# Substitutions in a minibinder against a DUF600 family protein

The target is a DUF600 family protein from the Rhizobium/Agrobacterium group.

Target sequence: MSDNSGLVGDLVAVIMNSSEIEQQNWEEFSLVIAYDDDGVSETYGYSYDTNGEWEAIAVRPRLVRQEAGAYRDWLKQENDKAFIKMLLQFNRSNNGFNVDLEYENPARWSVTPSNLGEMTKELRPQLRS

Starting binder sequence: HEEEEEEEEELLRKLKILLHRFKKKFKHRTAKAFYVILANRVEELQEKLADGANLKKLEKKVKKLKKKIEKAEKEFAKKEAKQQ

A model of the two together, with the target as the first chain:
């Protein structure tokens, strides 16, 4: 059986190999992955370099659909309910990651023109030693 | 039908034009960041059309995204006016 770390690791690998994080010298990323009836419906987030400078990112849903879907399906087996959004955070310097799951509120972690500056801080990983 | 698919393709084309206009009009960092989010959603809708998605559901999502882009244009225009 797959485990949590292995499935998250597979997803992180696909994101990194996609080359959709264009920031030079990025160290960390935060990626919100949202799901609808057809699977992954959107991704968005931020990459951060070693100085904490951010850039907005998104990974095309089809590039992560298999791995993001597999993780959701795996967790659903332990619950009768599938999450609708996930926040995935990763630090490439120490391979640390964090996953936070939202089951109810489709507005969680949503970025708007008015909150955008706040969200770069709110979504920033706290994975440094 | 073929006619309905052509209508959805036209709506997506108009959506891409609107998104391109947003990108050209608003150049600062936060607008560029929001463009990334909008572009990802447009790309997803294009993939759904190509994959033969339910055209009624797709039309609804395209129209919703169009309104979101138009709202964002208004919000960023207000921010630029205040900064002048």
């Amino acid at each position: 059986m797959s485990d949590n770390s292995g499935l998250v690791g597979d997803l992180v690998a696909v994101i990194m190999n996609s080359s959709e994080i264009e920031q030079q010298n990025w160290e960390e990323f935060s990626l919100v992955i949202a799901y609808d009836d057809d699977g992954v419906s959107e991704t968005y987030g931020y990459s951060y370099d070693t100085n904490g400078e951010w850039e907005a990112i998104a990974v095309r849903p089809r590039l992560v659909r298999q791995e993001a879907g597999a993780y959701r399906d795996w967790l659903k087996q332990e619950n009768d309910k599938a999450f609708i959004k996930m926040l995935l955070q990763f630090n490439r310097s120490n391979n640390g990651f964090n996953v936070d799951l939202e089951y109810e509120n489709p507005a969680r972690w949503s970025v708007t023109p008015s909150n955008l500056g706040e969200m770069t801080k709110e979504l920033r990983p706290q994975l440094r030693s | 039908h073929e006619e309905e698919e052509e209508e959805e393709e036209e709506l997506l084309r108009k959506l891409k034009i609107l998104l391109h206009r947003f990108k050209k009009k608003f150049k600062h960092r936060t607008a560029k960041a929001f463009y990334v989010i909008l572009a990802n959603r447009v790309e997803e809708l294009q993939e759904k059309l190509a994959d033969g998605a339910n055209l009624k559901k797709l039309e609804k999502k395209v129209k919703k995204l169009k309104k979101k882009i138009e709202k964002a244009e208004k919000e960023f225009a207000k921010k630029e006016a205040k900064q002048q």

Every structure and binding outcome here is a computer prediction, not a measurement.

## Mutant 1

Q: Could p.Thr30Phe + p.Asn40Ser + p.Glu44Gln cost the starting binder some of its grip on the target?

A: Yes, the predicted grip loosens. Binder Asn40 hydrogen-bonds to the target backbone at Thr43 and Val59, whereas the shorter serine only grazes the surface. Phe30 adds contacts with target Trp54 and Gly117, and Gln44 keeps glutamate's neighbours. The lost hydrogen bonds are a plausible cause, but no substitution is tested alone.

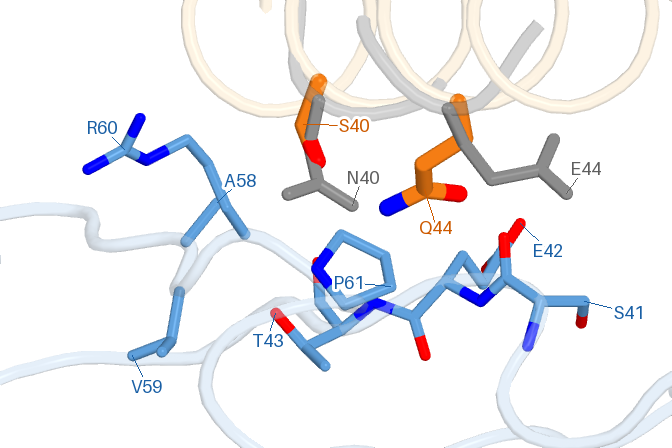
Binder p.Asn40Ser + p.Glu44Gln, with old side chains gray, new ones orange, and target residues including Thr43, Val59 and Pro61 blue. Dashes in these pictures mark polar contacts in a single prediction; a bond that most other predictions lack is treated as absent in the text.

## Mutant 2

Q: Is p.Phe34Ile harmful or helpful?

A: Harmful, the prediction suggests. Like phenylalanine, isoleucine lies against target Val111, Thr112, Pro113 and Leu116, but neighbouring binder Ala33 loses touch with Leu116. A flat ring may fit this patch better than a branched chain.

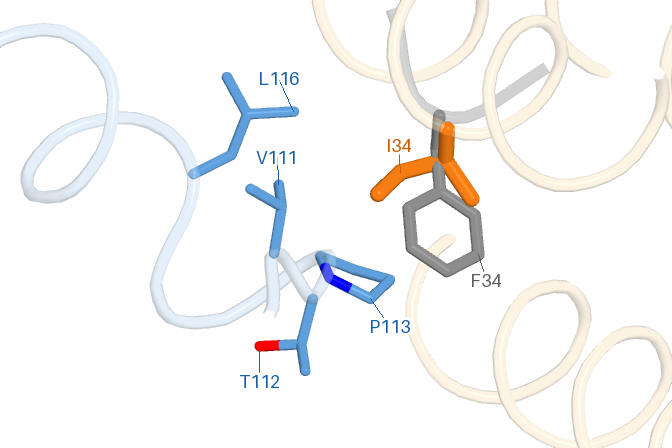
Binder p.Phe34Ile beside target Val111, Thr112, Pro113 and Leu116.

## Mutant 3

Q: Does p.Ile37Val enhance binding to the target?

A: No, it reduces predicted binding. Valine, one carbon smaller, still meets target Tyr44 but no longer reaches Val111, probably leaving this hydrophobic site underfilled.

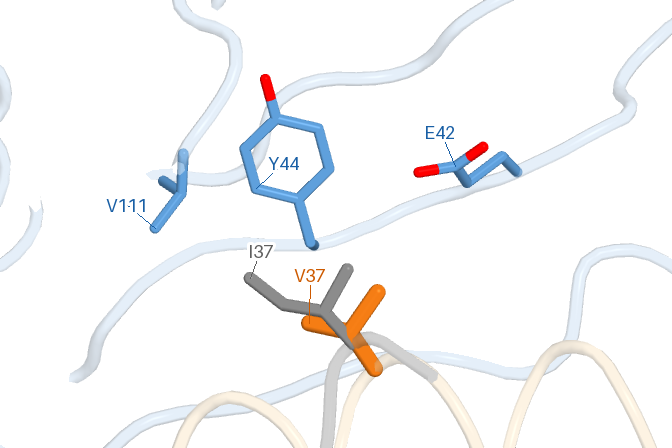
Binder p.Ile37Val near target Glu42, Tyr44 and Val111.

## Mutant 4

Q: Does p.Lys61Gly bring about stronger binding than that of the current lead, still the starting design?

A: No, modelled binding weakens. Lys61, on the binder's third helix, forms a salt bridge with target Asp36. Glycine gives up that bridge and may also destabilize the helix.

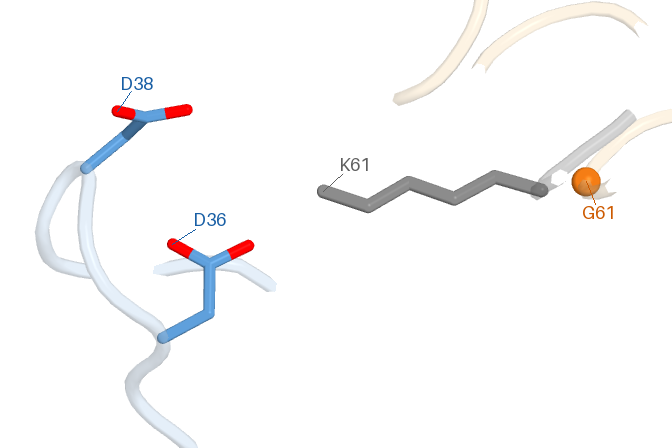
Binder p.Lys61Gly with target Asp36 and Asp38.

## Mutant 5

Q: Suppose we need a binder at least as good as the current lead. Does p.Thr30Lys + p.Ile37Trp clear that bar?

A: Yes, and it is predicted to surpass it. Binder Trp37 keeps isoleucine's contacts with target Tyr44 and Val111, extends to Tyr46, Ala56 and Leu116, and hydrogen-bonds to the backbone of Gly45 and Ile57. Binder Lys30 rests on Leu116 as threonine does, while Ala33 loses that contact. Tryptophan's broad ring and polar NH look like the main gain, though the pair is not separated. Both substitutions carry forward into the current lead.

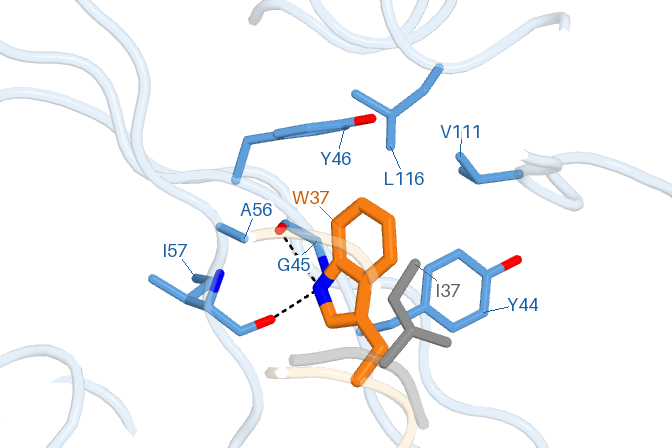
Binder p.Ile37Trp among target Tyr44, Gly45, Tyr46, Ala56, Ile57, Val111 and Leu116.

## Mutant 6

Q: Hypothetically, would p.Val36Tyr + p.Glu75Phe make this binder worse or better?

A: Neither, as computed. Tyr36 spreads from target Ala56 onto Ile57 and Ala58, and Phe75 from target Pro113 onto Ser114. However, binder Trp37 loses its hydrogen bond to target Gly45, and binder Lys48 and Lys61 lose their bridges to target Asp38. Gains and losses may cancel, and the current lead stays.

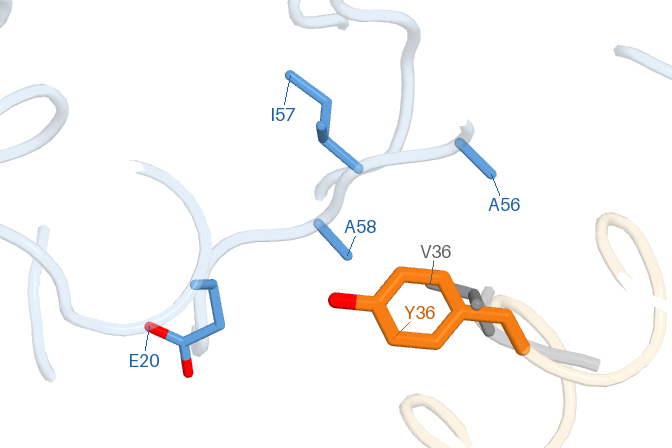
Binder p.Val36Tyr near target Ala56, Ile57 and Ala58.

## Mutant 7

Q: Could p.Lys61Thr + p.Phe76Met cost the binder some of its grip?

A: Yes, the modelled grip loosens greatly. Threonine forfeits Lys61's salt bridges to target Asp36 and Asp38, although binder Lys48 picks up Asp36. Methionine retains phenylalanine's contact with target Pro113. Given mutant 4, the missing positive charge is a likely contributor, but losing the ring may matter too.

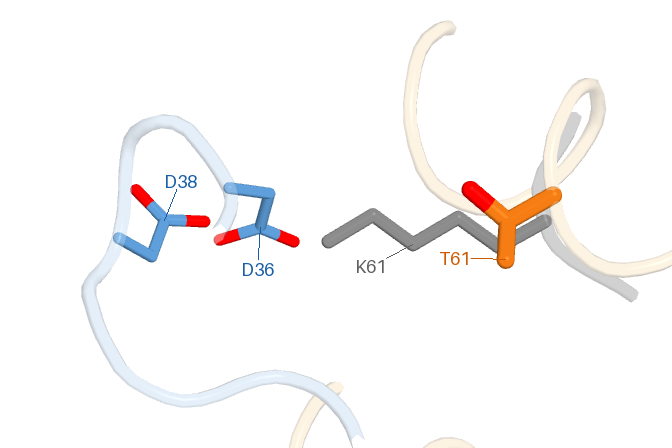
Binder p.Lys61Thr with target Asp36 and Asp38.

## Mutant 8

Q: Is p.Val36Ile + p.Lys79Asn harmful or helpful?

A: Neither, apparently, as predicted binding is about the same. Binder Val36 rests on target Ala56, and Lys79 on target Ser114. Isoleucine only brushes Ala56 and Ala58, and asparagine only brushes Pro113. The original contacts seem to contribute little, and neither substitution is kept.

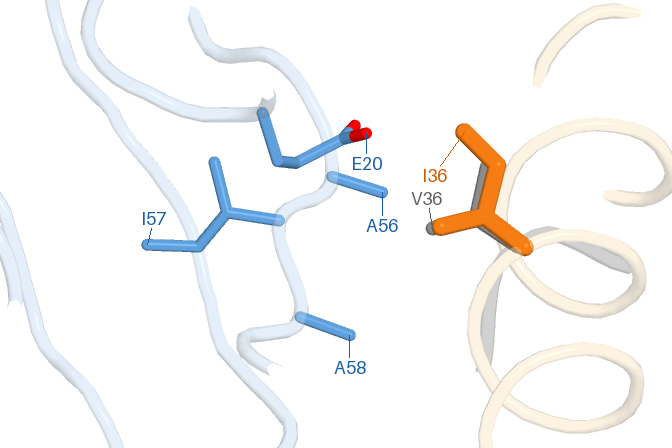
Binder p.Val36Ile near target Ala56, Ile57 and Ala58.

## Mutant 9

Q: Does p.Trp37Tyr + p.Glu47Tyr enhance binding?

A: No, computed binding is essentially unaltered. Tyr37 covers less surface and lacks tryptophan's backbone hydrogen bonds, but holds target Tyr44 and Val111 and hydrogen-bonds to Glu42. Tyr47 trades salt bridges with target Arg60 and Arg62 for a hydrogen bond to Arg62. The new polar contacts may compensate. The current lead is unchanged.

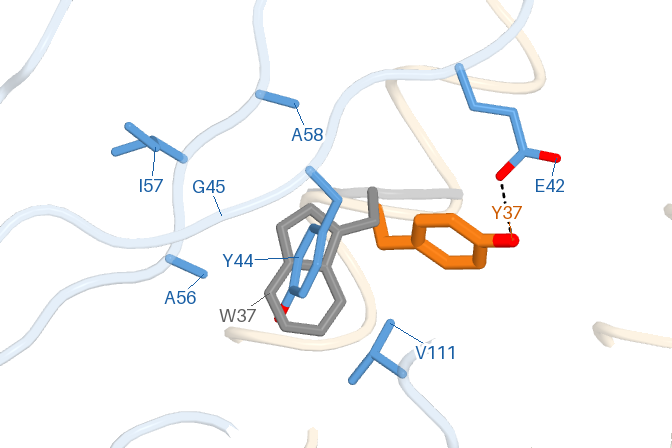
Binder p.Trp37Tyr among target residues including Glu42, Tyr44 and Val111.

## Mutant 10

Q: Does p.Arg29Asn + p.Trp37Thr + p.Glu75Thr bring about stronger binding than that of the current lead?

A: No, predicted binding weakens sharply. The mutant cannot be placed reliably on the target, so its contacts are unknown. In the current lead, Arg29 holds target Trp54 through packing and a backbone hydrogen bond, Trp37 fills the site beside target Tyr44, and Glu75 touches target Pro113. Shortening all three probably removes too much interface.

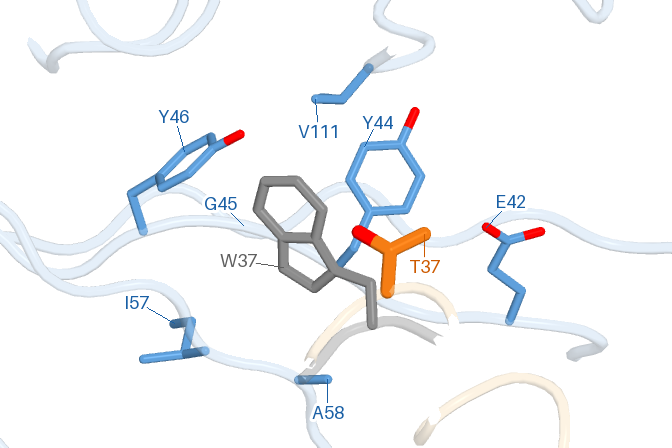
Binder p.Trp37Thr with target residues including Tyr44, Tyr46 and Val111.

## Mutant 11

Q: If the current lead sets the bar, does p.Glu44Asp clear it?

A: Yes, and in the prediction it surpasses it. Both acids touch target Pro61. Elsewhere, binder Asn40 gains a hydrogen bond to the backbone of target Val59, while binder Lys48 loses its bridge to target Asp38. Perhaps a shorter side chain that keeps its charge lets the helix settle better. Asp44 joins the current lead.

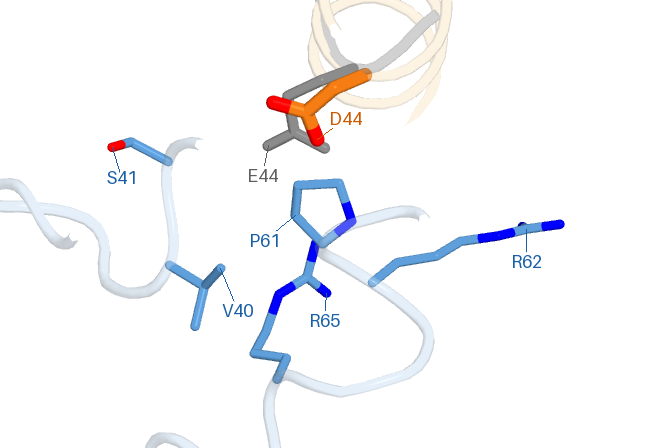
Binder p.Glu44Asp near target Ser41, Pro61, Arg62 and Arg65.

## Mutant 12

Q: Would p.Phe34Tyr + p.Arg41Asn + p.Ala50Trp make this binder worse or better?

A: Better, by prediction. Tyr34 keeps a ring against target Thr112, Pro113 and Leu116, though it leaves Val111. Asn41 replaces a salt bridge to target Glu42 with a hydrogen bond, and binder position 50 makes no lasting contact before or after. Binder Ala33 regains target Leu116, and binder Lys48 hydrogen-bonds to the backbone of target Val40. No single substitution can be credited, and all three enter the current lead.

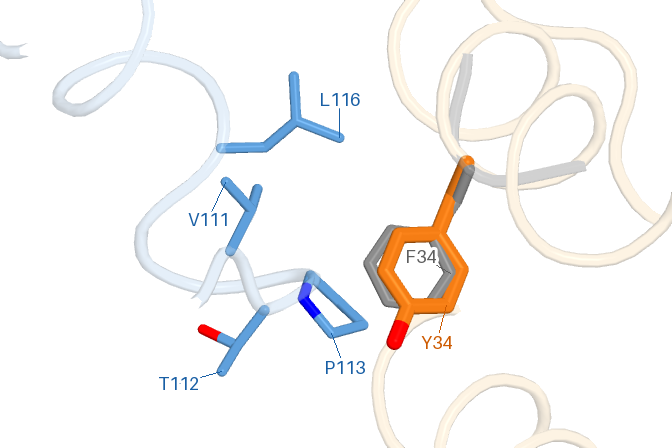
Binder p.Phe34Tyr beside target Val111, Thr112, Pro113 and Leu116.

## Mutant 13

Q: Could p.Tyr34Leu + p.Asp44Ala cost the binder some of its grip?

A: Yes, it is expected to lose a great deal. Leu34 retains only target Pro113, letting go of Thr112 and Leu116. Ala44 still meets target Pro61 but lacks the charge. Polar contacts also shift, with binder Lys57 losing its bridge to target Asp38. The result fits a preference for a ring at position 34, though either substitution could contribute.

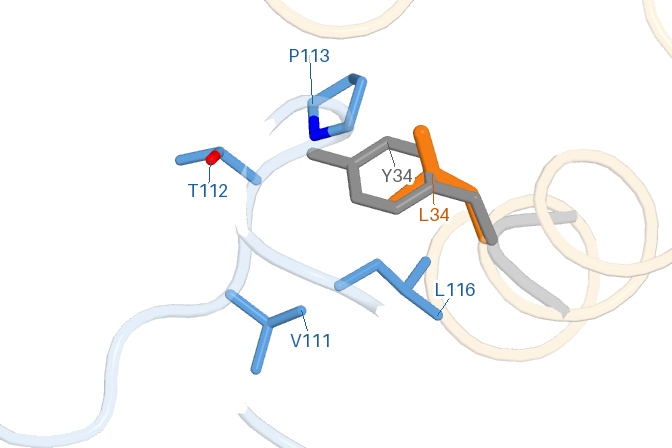
Binder p.Tyr34Leu beside target Val111, Thr112, Pro113 and Leu116.

## Mutant 14

Q: Is p.Glu47Lys harmful or helpful?

A: Very harmful, according to the prediction. Binder Glu47 lies against target Arg60 and Arg62, forming a salt bridge with Arg60. With lysine, no dependable bound arrangement emerges. Since neutral tyrosine is tolerated in mutant 9, repulsion from the arginines is a likelier explanation than the lost bridge alone.

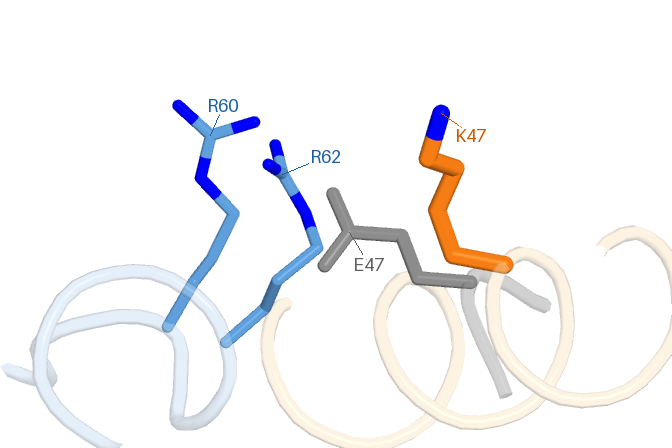
Binder p.Glu47Lys with target Arg60 and Arg62.

## Mutant 15

Q: Does p.Trp37Asn + p.Asn40Met + p.Phe76Tyr enhance binding?

A: No, it reduces modelled binding. Asn37 hydrogen-bonds to target Glu42 and the Thr43 backbone, but of tryptophan's broad packing only Tyr44 remains. Met40 lies along target Ala58 to Pro61 without asparagine's hydrogen bonds to the Val59 and Arg60 backbone. Tyr76 stays on target Pro113. The new contacts apparently do not repay the losses.

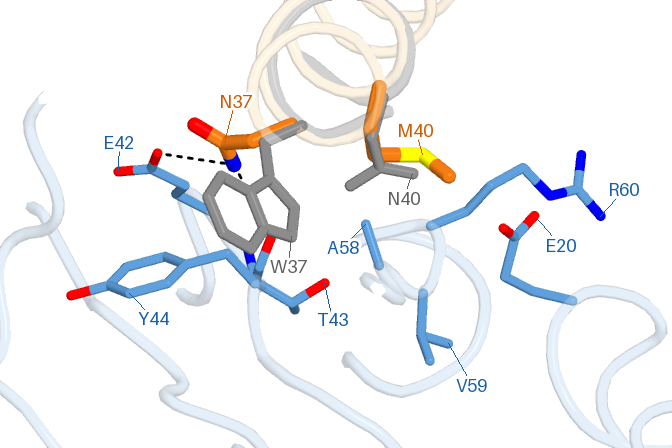
Binder p.Trp37Asn + p.Asn40Met near target Glu42 to Tyr44 and Ala58 to Arg60.

## Mutant 16

Q: Does p.Tyr34Leu + p.Asp44Phe + p.Lys57His bring about stronger binding than that of the current lead?

A: No, computed binding is far weaker. Leu34 again touches only target Pro113. Phe44 adds target Ser41 to its Pro61 contact, and His57 swaps a salt bridge with target Asp38 for a hydrogen bond. Leucine is a shared suspect with mutant 13, but both mutants also remove binder Asp44.

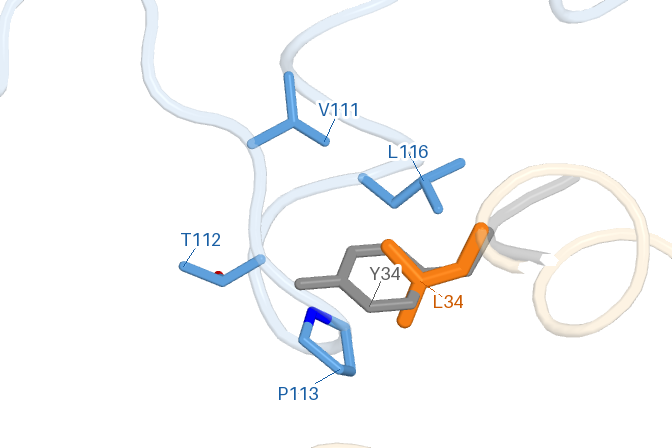
Binder p.Tyr34Leu with target Val111, Thr112, Pro113 and Leu116.

## Mutant 17

Q: We need a binder that at least matches the current lead. Does p.Val36Glu + p.Glu47Lys qualify?

A: No, it is predicted to fall far short, and its placement is uncertain. Lys47 alone causes a large drop in mutant 14, presumably through repulsion. Any further cost of putting a charge where binder Val36 meets the nonpolar target residues Ala56 and Ile57 cannot be separated out.

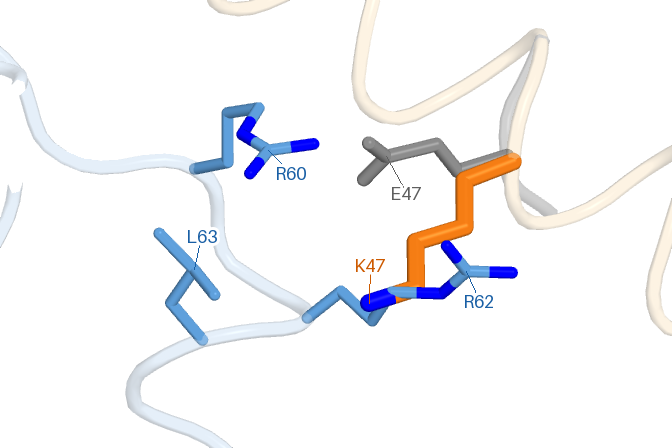
Binder p.Glu47Lys, laid onto the earlier design's pose, near target Arg60, Arg62 and Leu63.

## Mutant 18

Q: Hypothetically, would p.Arg29Tyr + p.Glu47Trp + p.Asp51His make this binder worse or better?

A: Much worse, as modelled, with no trustworthy complex to inspect. In the current lead, Glu47 pairs with target Arg60, Asp51 with target Arg62 and Arg65, and Arg29 holds target Trp54. Removing both acids plausibly leaves the basic patch without partners, though the change at position 29 may add to the loss.

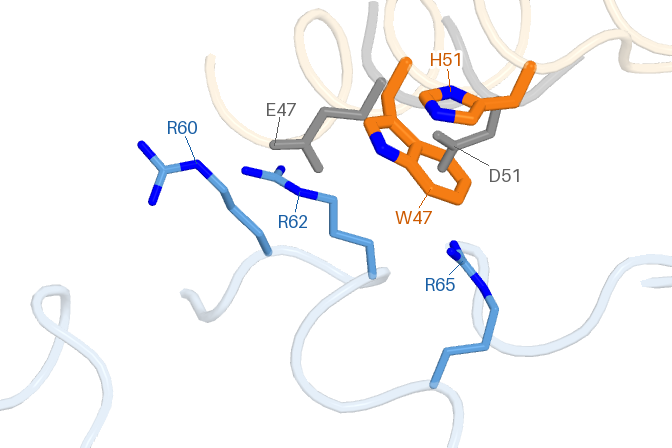
Binder p.Glu47Trp + p.Asp51His with target Arg60, Arg62 and Arg65.

## Mutant 19

Q: Could p.Trp37Lys + p.Asn41Glu + p.Glu47Lys cost the binder some of its grip?

A: Yes, the predicted grip loosens drastically, and the new contacts cannot be assigned. Each substitution looks chemically mismatched: Lys37 brings charge to a largely hydrophobic site, Glu41 puts an acid beside target Glu42, and Lys47 would face the target's arginines.

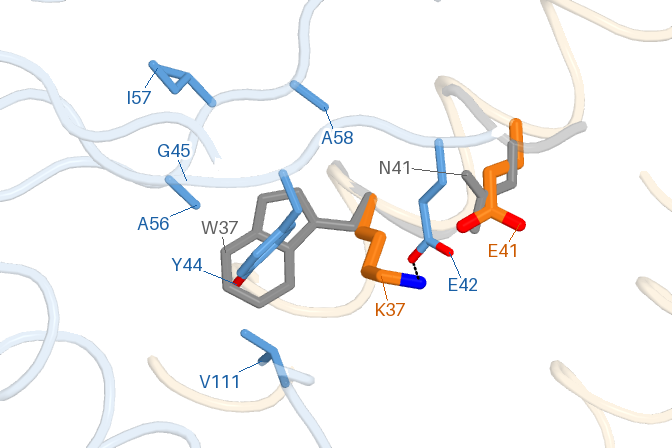
Binder p.Trp37Lys + p.Asn41Glu with target residues including Glu42, Tyr44 and Val111.

## What this target wants from a binder

The best design overall is mutant 12, predicted to bind far better than the start and with a confidently modelled interface. It carries p.Thr30Lys + p.Phe34Tyr + p.Ile37Trp + p.Arg41Asn + p.Glu44Asp + p.Ala50Trp.

Final binder sequence: HEEEEEEEEELLRKLKILLHRFKKKFKHRKAKAYYVWLANNVEDLQEKLWDGANLKKLEKKVKKLKKKIEKAEKEFAKKEAKQQ

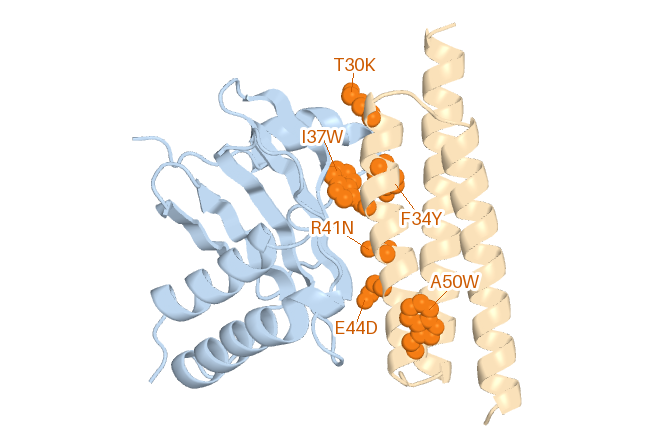
The final complex, with the target pale blue, the binder pale orange, and side chains that differ from the start as orange spheres.

The predictions favor an aromatic centre on the binder's second helix. Tryptophan at position 37 fills the site around target Tyr44, Tyr46 and Val111 and hydrogen-bonds to the backbone, with tyrosine a possible alternative. Position 34 suits tyrosine or phenylalanine against target Pro113 and Leu116. Further along the binder, Asn40 supplies hydrogen bonds to the target backbone, and aspartate is preferred to glutamate at position 44.

They also favor complementary charges around that centre. Binder Glu47 and Asp51 face target Arg60, Arg62 and Arg65, while binder Lys57 and Lys61 face target Asp36 and Asp38. Binder positions 36, 75 and 79 appear more tolerant, although extra contact at 36 and 75 brings no predicted gain.

The clearest things to avoid, each tested alone, are lysine at binder position 47, removing the Lys61 side chain, shrinking position 37 and replacing the ring at 34 with isoleucine. Combined substitutions also argue, less directly, against leucine at 34 and against giving up Asn40 or the acids that face the target's arginines.